The target is small nuclear ribonucleoprotein E: MAARSGKVQKVMVQPINLIFRYLQNRSRIQIWLYEDITHRIEGYIIGFDEYMNVVLDEAEEVNMKTKNRNKVGRIMLKGDNITLIQSIG

The starting antibody Fv, with its heavy chain (HC) and light chain (LC) each numbered sequentially, is: VH: QVQLQQSGPRLVRPSQTLSLTCAISGDSVSNPYKIWSWIRQSPSRGLEWLGRTFIAAIEGNKYAVSVESRITVNPDTSRNQFTLQLNSVTPEDTALYYCARGSFTSSGSLYLDYWGQGTLVTVSS VL: QSALTQPASVSGSPGQSITISCTGTSSDVLSKNYVHWYQQHPDKAPKVLLYEDSKRASGVSSRFSGSKSGNTASLTISGLQAEDQADYHCQSGKIFGHLVFGGGTKLTVL

Here is the predicted structure of the unmutated complex.
Amino acid sequence: MAARSGKVQKVMVQPINLIFRYLQNRSRIQIWLYEDITHRIEGYIIGFDEYMNVVLDEAEEVNMKTKNRNKVGRIMLKGDNITLIQSIG
Amino acid sequence: QVQLQQSGPRLVRPSQTLSLTCAISGDSVSNPYKIWSWIRQSPSRGLEWLGRTFIAAIEGNKYAVSVESRITVNPDTSRNQFTLQLNSVTPEDTALYYCARGSFTSSGSLYLDYWGQGTLVTVSS
Amino acid sequence: QSALTQPASVSGSPGQSITISCTGTSSDVLSKNYVHWYQQHPDKAPKVLLYEDSKRASGVSSRFSGSKSGNTASLTISGLQAEDQADYHCQSGKIFGHLVFGGGTKLTVL
Repeated sequence: MAARSGKVQKVMVQPINLIFRYLQNRSRIQIWLYEDITHRIEGYIIGFDEYMNVVLDEAEEVNMKTKNRNKVGRIMLKGDNITLIQSIG
Repeated sequence: QVQLQQSGPRLVRPSQTLSLTCAISGDSVSNPYKIWSWIRQSPSRGLEWLGRTFIAAIEGNKYAVSVESRITVNPDTSRNQFTLQLNSVTPEDTALYYCARGSFTSSGSLYLDYWGQGTLVTVSS
Repeated sequence: QSALTQPASVSGSPGQSITISCTGTSSDVLSKNYVHWYQQHPDKAPKVLLYEDSKRASGVSSRFSGSKSGNTASLTISGLQAEDQADYHCQSGKIFGHLVFGGGTKLTVL
């Protein structure tokens, strides 16, 4: 009689909400860079905007192959260069 | 224990600048996890948020549209306080002014968890 | 006009339950944002009562509860007591946006 149509709705995760959570928890984070699979940036978020530009403090550049760390202090990362943000503890 | 202590004049003449100060104890105006706001209250408009300063906001301060052409909120890290300047006041700016500390939720919603004692400001000749 | 609408007054007798509503003036104001509630006694500053729709601030009695359905939030006070007589304000807004308050509700305990 009546046909029921199913609609698959794409669920969009709001990445800015991850930043709010990490700030609330005062988490040290690791950032994966868009075109650099060898290096990641770790640090504490001390500044951000609604476009996911972030300012990190106590930041380190980590070589994922050698595990060498380079202290870079306070830096800004543009949101469009960020592939992934995760808590490292 | 966080406390917000307000100071400033109670009478301001029309066209002058209203200046208020909020001194913070038990926290820092530079705390990147807290937001510092000014709010006013009048019988006709109730509570009205005026603006905030937030050191972790890259774009700087945010102000209510109704006052954005006349307002400045300034943090002062050396004195651990923040100030309100409202230019070109009229009698319609007569209100009880509050400062407040804000906290945010994991969704970025903002609530005001500590308030100053209030300063009644009358704008009159 | 405020983007959040509250009744101007509500009254109740000791021991009763009362509810104060807060409704967005457009359909999305509260359906996509948290509401927060403040209690304000006469001649005192507001004090946060509930946040995130329903979480009680430190020291707030379990007689105070909050809920939200669609674009309407509710503050419920059970076991009404004389000291509950105060003004109650709802508020919403985000860090990178503007904060808005409801017009406030005067609760009278008869």

All structures and effects described here are computed predictions rather than measurements.

The first design changes HC Pro32 to Leu in CDR-H1, where the proline only grazes target Ile46. The binder is predicted to outperform the starting design, and the change is kept. Leucine rests against target Leu23 and Ile46, probably because its longer side chain reaches a nonpolar patch between helix and strand that proline leaves mostly uncovered.

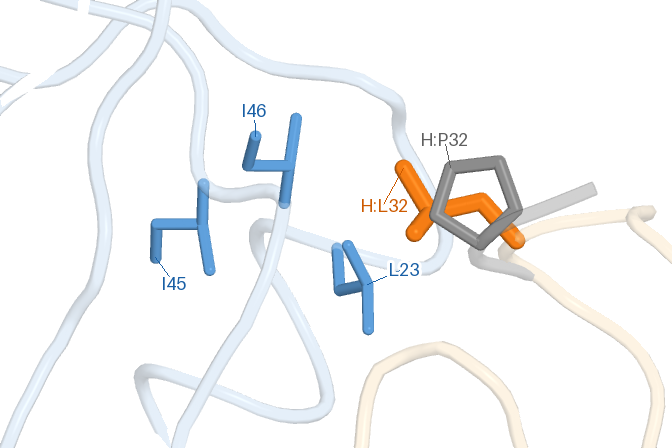
HC Pro32 to Leu, with the old side chain in gray, the new one in orange and target Leu23, Ile45 and Ile46 in blue. Here and below, any dashes link polar atoms that lie close in one sampled model; the discussion ignores those that don't recur across predictions.

The next design combines HC Leu32 to Arg, HC Phe54 to Leu and HC Gly102 to Ser. Leu32 contacts target Leu23 and Ile46, Phe54 in CDR-H2 meets target Phe48, and Gly102 in CDR-H3 has no stable partner. With these changes, recognition is expected to deteriorate sharply, and none is kept. The binder cannot be placed reliably. Disruption of nonpolar contacts is a plausible cause, but the individual effects cannot be separated.

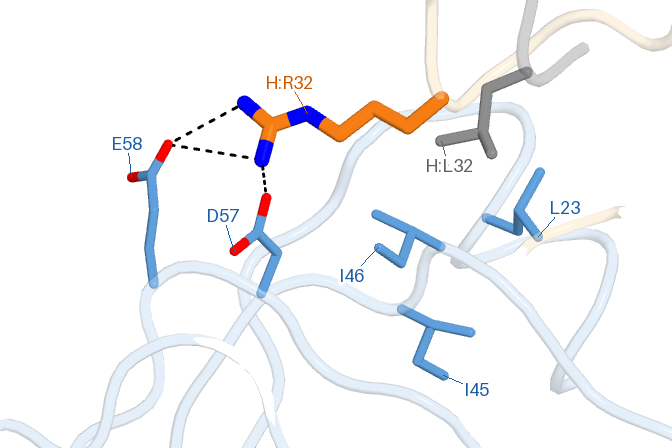
HC Leu32 to Arg, with target Leu23, Ile45, Ile46, Asp57 and Glu58.

HC Leu32 to Ser puts a small polar residue where leucine covers target Leu23 and Ile46. This variant is predicted to bind less tightly than the best design so far, so leucine stays. Serine only brushes target Leu23. Like the comparison with proline, this suggests that the patch rewards a hydrophobic side chain with enough reach.

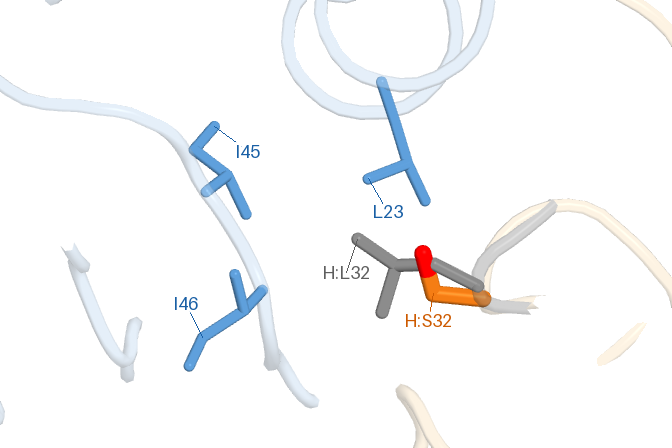
HC Leu32 to Ser, with target Leu23, Ile45 and Ile46.

In CDR-H3, HC Ser107 to Gly removes a side chain from a residue in marginal contact with target Asn17 and Phe20. Incorporating it boosts predicted affinity, and it is carried forward with HC Leu32. The glycine backbone forms a hydrogen bond to target Asn17, perhaps because glycine permits a loop shape that is difficult for serine. Elsewhere, HC Tyr33 shifts from target Arg26 to Gln24, HC Ile58 gains target Asp49, and HC Phe104 loses its packing and backbone hydrogen bond with target Gln24.

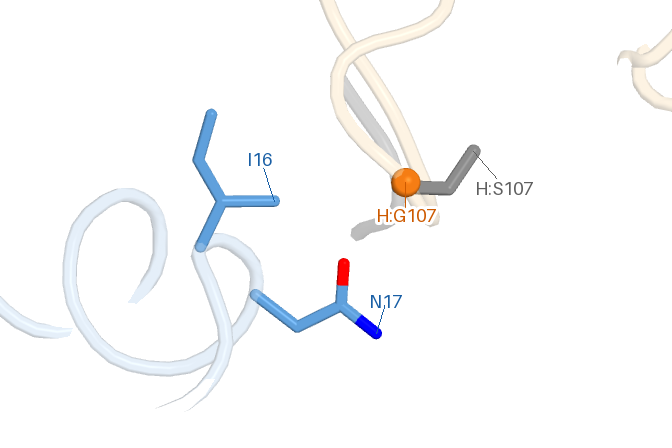
HC Ser107 to Gly, with target Ile16 and Asn17 and the earlier binder overlaid on the new pose.

HC Tyr33 to Phe removes the hydroxyl from a CDR-H1 ring that lies against target Leu23 and Gln24. The modelled binder falls far below the best design so far, and tyrosine is retained. Phenylalanine contacts target Leu23 and Arg26, HC Phe104 regains its interactions with target Gln24, and LC Ile95 meets target Phe20. The hydroxyl may suit this partly polar stretch of the target, although no lost hydrogen bond accounts for so large an effect.

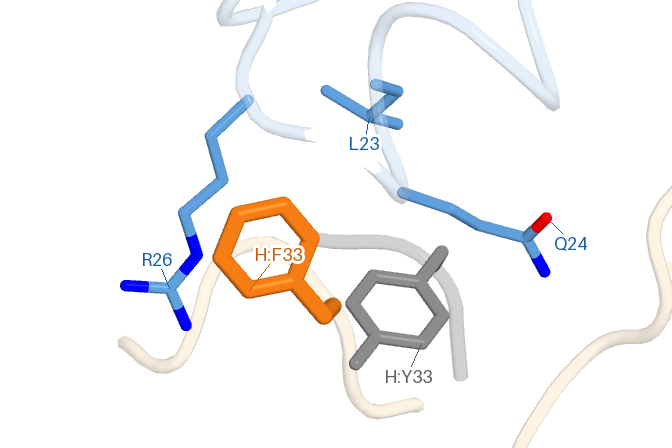
HC Tyr33 to Phe, with target Leu23, Gln24 and Arg26.

HC Phe54 to Tyr adds a hydroxyl to the ring that contacts target Phe48. Should this change be made, recognition is predicted to weaken, so it is set aside. Tyrosine still meets target Phe48, LC Ile95 gains target Phe20, and HC Glu59 is no longer close to target Glu50. These contacts do not explain the decline, but placing a hydroxyl in nonpolar surroundings may be costly.

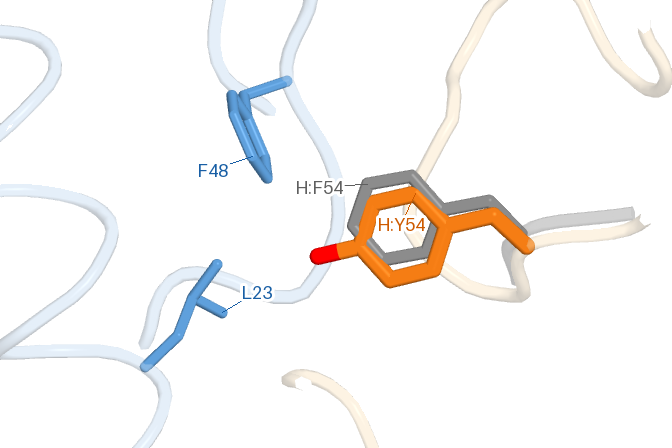
HC Phe54 to Tyr, with target Leu23 and Phe48.

Another design joins HC Tyr33 to Phe, HC Ile35 to Ala and HC Phe104 to His. Tyr33 touches target Leu23 and Gln24, Ile35 in CDR-H1 makes no consistent target contact, and Phe104 in CDR-H3 rests on target Phe20. The variant is expected to bind far less tightly than the best design so far and is discarded. Its binding orientation is uncertain. The Tyr33 change, already unfavorable alone, probably contributes, while the roles of the other two are unresolved.

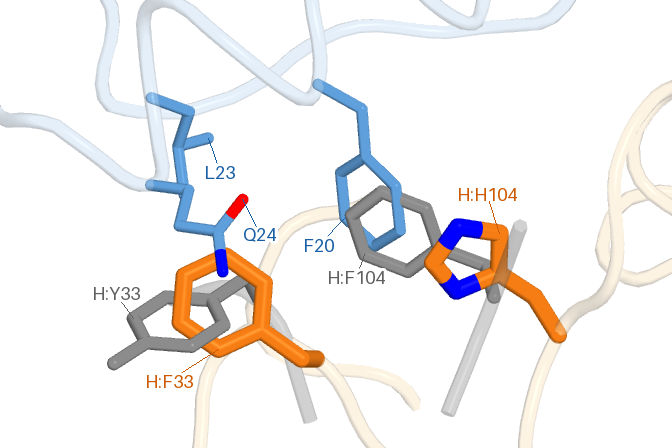
HC Tyr33 to Phe and HC Phe104 to His, with target Phe20, Leu23 and Gln24.

HC Glu59 to Asp shortens an acidic CDR-H2 side chain near the similarly charged target Glu50. The change reduces computed affinity and is not adopted. Aspartate remains close to target Glu50, so any repulsion presumably persists. Why it fares worse than glutamate is not evident from the contacts.

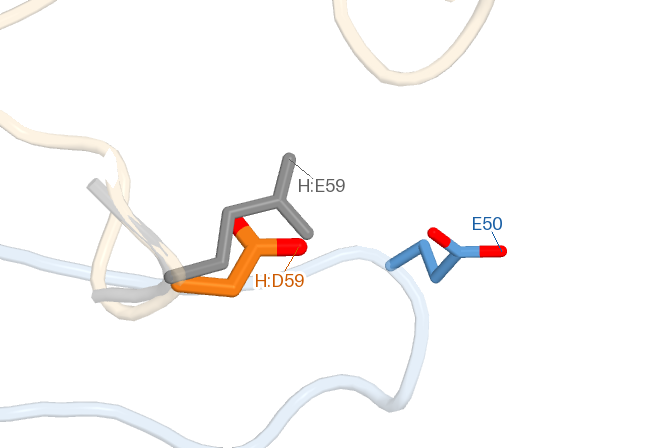
HC Glu59 to Asp, with target Glu50.

HC Gly108 to Arg introduces a long, charged side chain where CDR-H3 skims target Ile16, Asn17 and Phe20. The binder is predicted to underperform the best design so far by a wide margin, and glycine stays. Arginine contacts target Ile16 and hydrogen bonds to target Asn17, while HC Tyr33 bonds to the backbone of target Leu23. However, HC Gly107 loses its backbone bond to target Asn17, suggesting that the added bulk disturbs the loop.

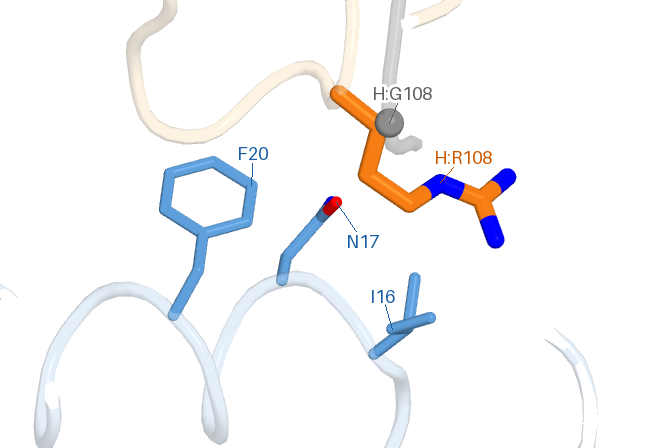
HC Gly108 to Arg, with target Ile16, Asn17 and Phe20.

HC Gly108 to Thr places a smaller, neutral side chain beside the same target residues. Recognition is expected to deteriorate greatly, and the change is dropped. Threonine contacts target Ile16 and LC Ile95 gains target Phe48, with the HC Gly107 bond intact. Loss of that bond therefore cannot explain both substitutions. More likely, the loop needs the small size or backbone freedom of glycine.

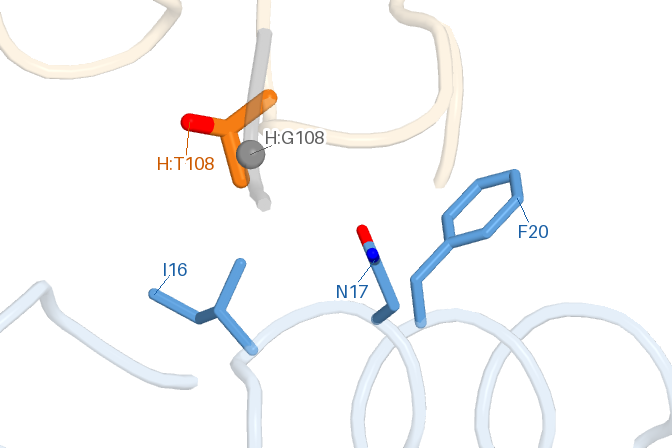
HC Gly108 to Thr, with target Ile16, Asn17 and Phe20.

HC Leu32 to Lys, HC Ala56 to Glu and HC Ser106 to Val are made together. Leu32 covers target Leu23 and Ile46, Ala56 in CDR-H2 both packs against target Phe48 and shares a backbone hydrogen bond with it, and Ser106 in CDR-H3 lightly touches target Asn17. This variant is predicted to bind much more weakly than the best design so far and is rejected. No dependable pose emerges. Charges at two nonpolar sites may be responsible, though no single change can be blamed.

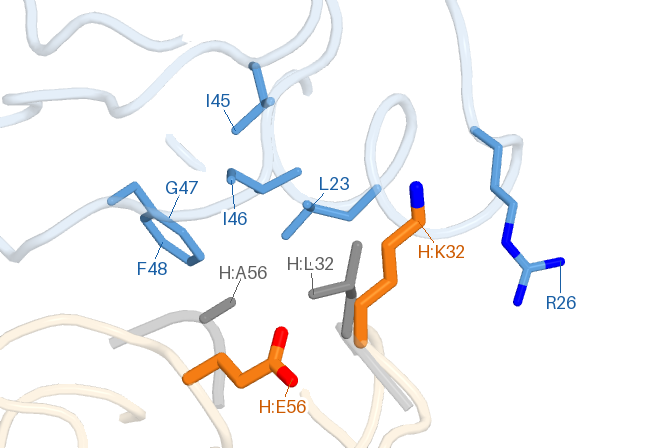
HC Leu32 to Lys and HC Ala56 to Glu, overlaid on the earlier design's pose, with target Leu23, Arg26 and Ile45 through Phe48.

In CDR-L3, LC Phe96 to Ile replaces a ring that spans target Phe48, Asp49 and Glu50. Incorporating it greatly reduces predicted affinity, so phenylalanine remains. Isoleucine contacts target Ile16 and Phe20 instead. HC Tyr33 and Phe104 rearrange their contacts, HC Ile58 leaves target Asn53, and HC Gly107 loses its bond to target Asn17. The broad ring may thus help to position both chains by holding the end of the target strand.

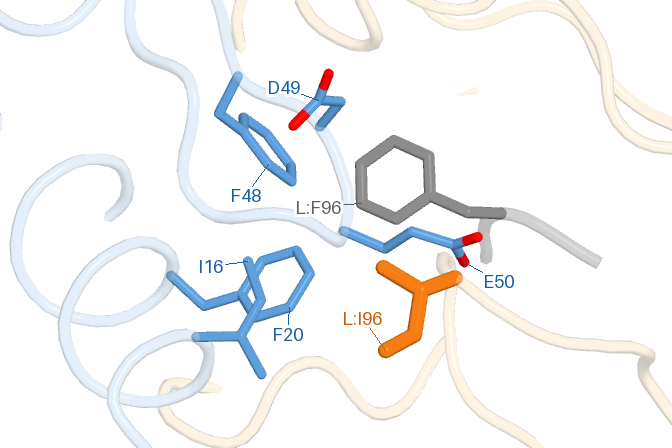
LC Phe96 to Ile, with target Ile16, Phe20, Phe48, Asp49 and Glu50.

HC Ile55 to Phe enlarges a CDR-H2 residue that scarcely reaches target Ile46. In the prediction, the binder performs far worse than the best design so far, and the change is not kept. The ring is no better engaged with target Ile46. HC Tyr33 gains a hydrogen bond to target Arg26, but HC Leu32 loses target Leu23, so the larger residue may displace the neighboring CDR-H1.

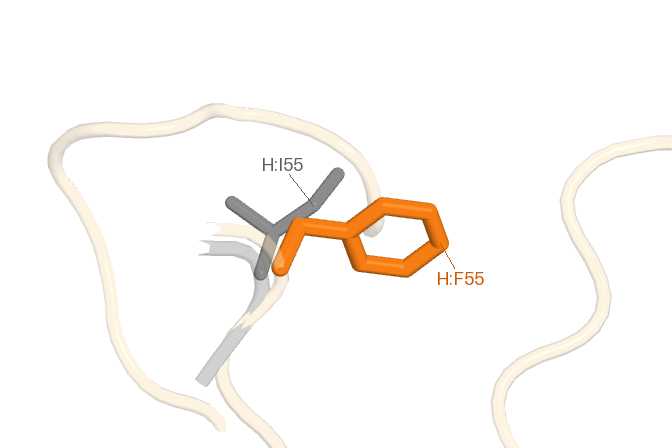
HC Ile55 to Phe, with no target residue near enough to be drawn.

HC Ile58 to Leu alters a CDR-H2 residue that contacts target Gly47, Phe48, Asp49, Asn53, Val54 and Val55 and pairs with the backbone of Phe48. Predicted recognition continues essentially unaltered, and isoleucine is retained. Leucine preserves the hydrogen bond and all the packing except that with target Val54, suggesting that this strand surface accepts either branching pattern.

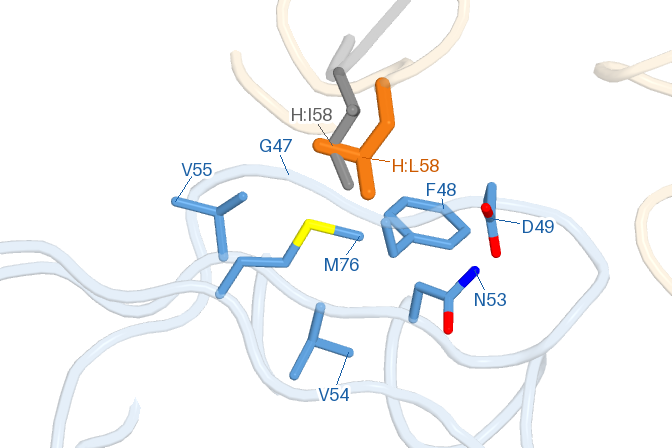
HC Ile58 to Leu, with target Gly47 through Asp49, Asn53 through Val55, and Met76.

HC Phe104 to Ile exchanges the ring on target Phe20 for a branched aliphatic group. The variant is expected to bind far less tightly than the best design so far and is set aside. Isoleucine still touches target Phe20, and LC Ile95 gains target Phe48, so no missing contact explains the result. A flat ring may simply fit against target Phe20 better.

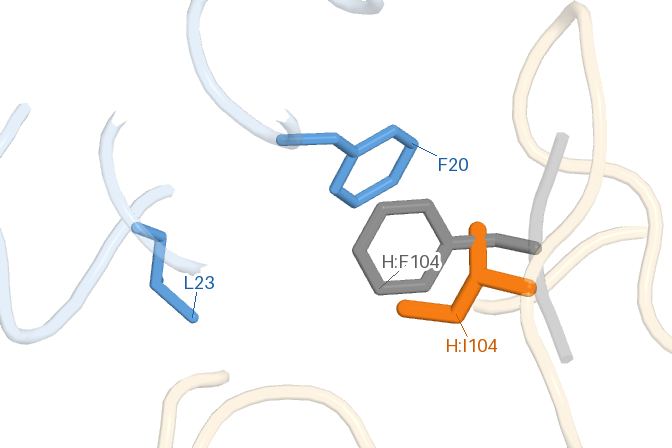
HC Phe104 to Ile, with target Phe20 and Leu23.

A further design combines HC Ile55 to Leu, HC Phe104 to His and LC His98 to Asn. Ile55 grazes target Ile46, Phe104 lies on target Phe20, and His98 in CDR-L3 has no persistent target contact. Together the changes boost predicted affinity, and all are kept. HC His104 contacts target Ile16, Asn17 and Phe20, while HC Tyr33, HC Phe54 and LC Ile95 also close around target Phe20. HC Leu55 still only grazes target Ile46, and LC Asn98 remains unengaged. Histidine may offer a flat ring whose polarity suits target Asn17, but the gain cannot be assigned to one change.

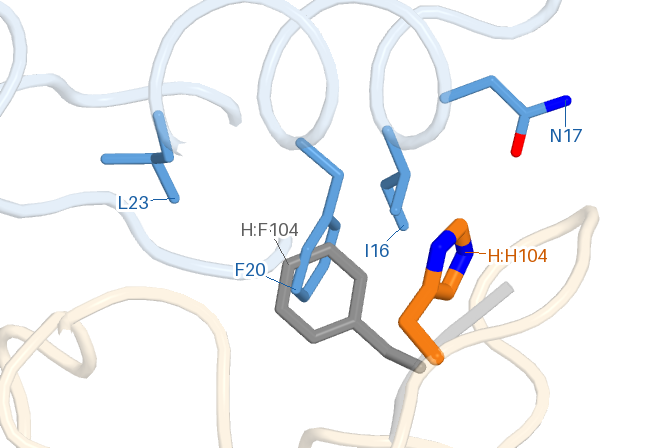
HC Phe104 to His, with target Ile16, Asn17, Phe20 and Leu23.

This design is the best overall, carrying HC Leu32, Leu55, His104 and Gly107 and LC Asn98. It is predicted to be far better than the start, with a confidently modelled interface. Its sequence is: VH: QVQLQQSGPRLVRPSQTLSLTCAISGDSVSNLYKIWSWIRQSPSRGLEWLGRTFLAAIEGNKYAVSVESRITVNPDTSRNQFTLQLNSVTPEDTALYYCARGSHTSGGSLYLDYWGQGTLVTVSS VL: QSALTQPASVSGSPGQSITISCTGTSSDVLSKNYVHWYQQHPDKAPKVLLYEDSKRASGVSSRFSGSKSGNTASLTISGLQAEDQADYHCQSGKIFGNLVFGGGTKLTVL

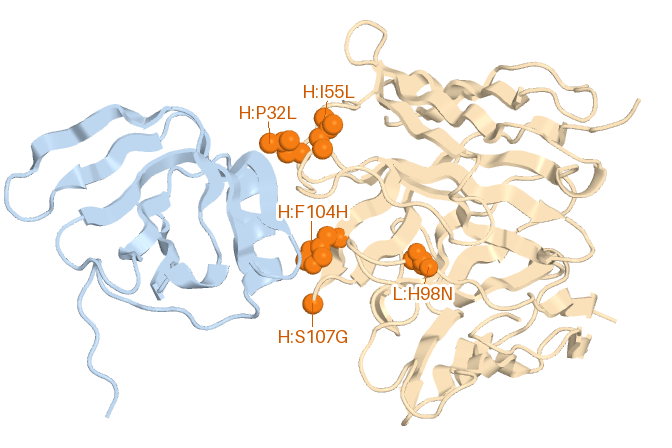
The final complex, with the target in pale blue, the binder in pale orange and side chains that differ from the start as orange spheres.

Overall, the predictions favor a binder that covers the nonpolar surface around target Phe20, Leu23, Ile46 and Phe48. On the strands, they favor HC Ala56 and either isoleucine or leucine at HC position 58, both positions hydrogen bonded to the backbone of target Phe48, with the rings of HC Phe54 and LC Phe96 against the same residue. HC Leu32 and LC Ile95 supply aliphatic bridges from strand to helix. Along the helix, the preference is for tyrosine at HC position 33, a flat ring at 104 and glycines at 107 and 108, with HC Ser106 and Gly107 hydrogen bonding to target Asn17.

The predictions disfavor short residues at HC position 32, loss of the hydroxyl at 33, an added hydroxyl at 54, phenylalanine at 55, added bulk at 108, and isoleucine at HC position 104 or LC position 96. Charges on the nonpolar patch also appear unfavorable, though they occur only in combined changes. HC Glu59 remains near the acidic target Asp49 and Glu50, where aspartate is predicted to do worse and neutral or basic residues are untested.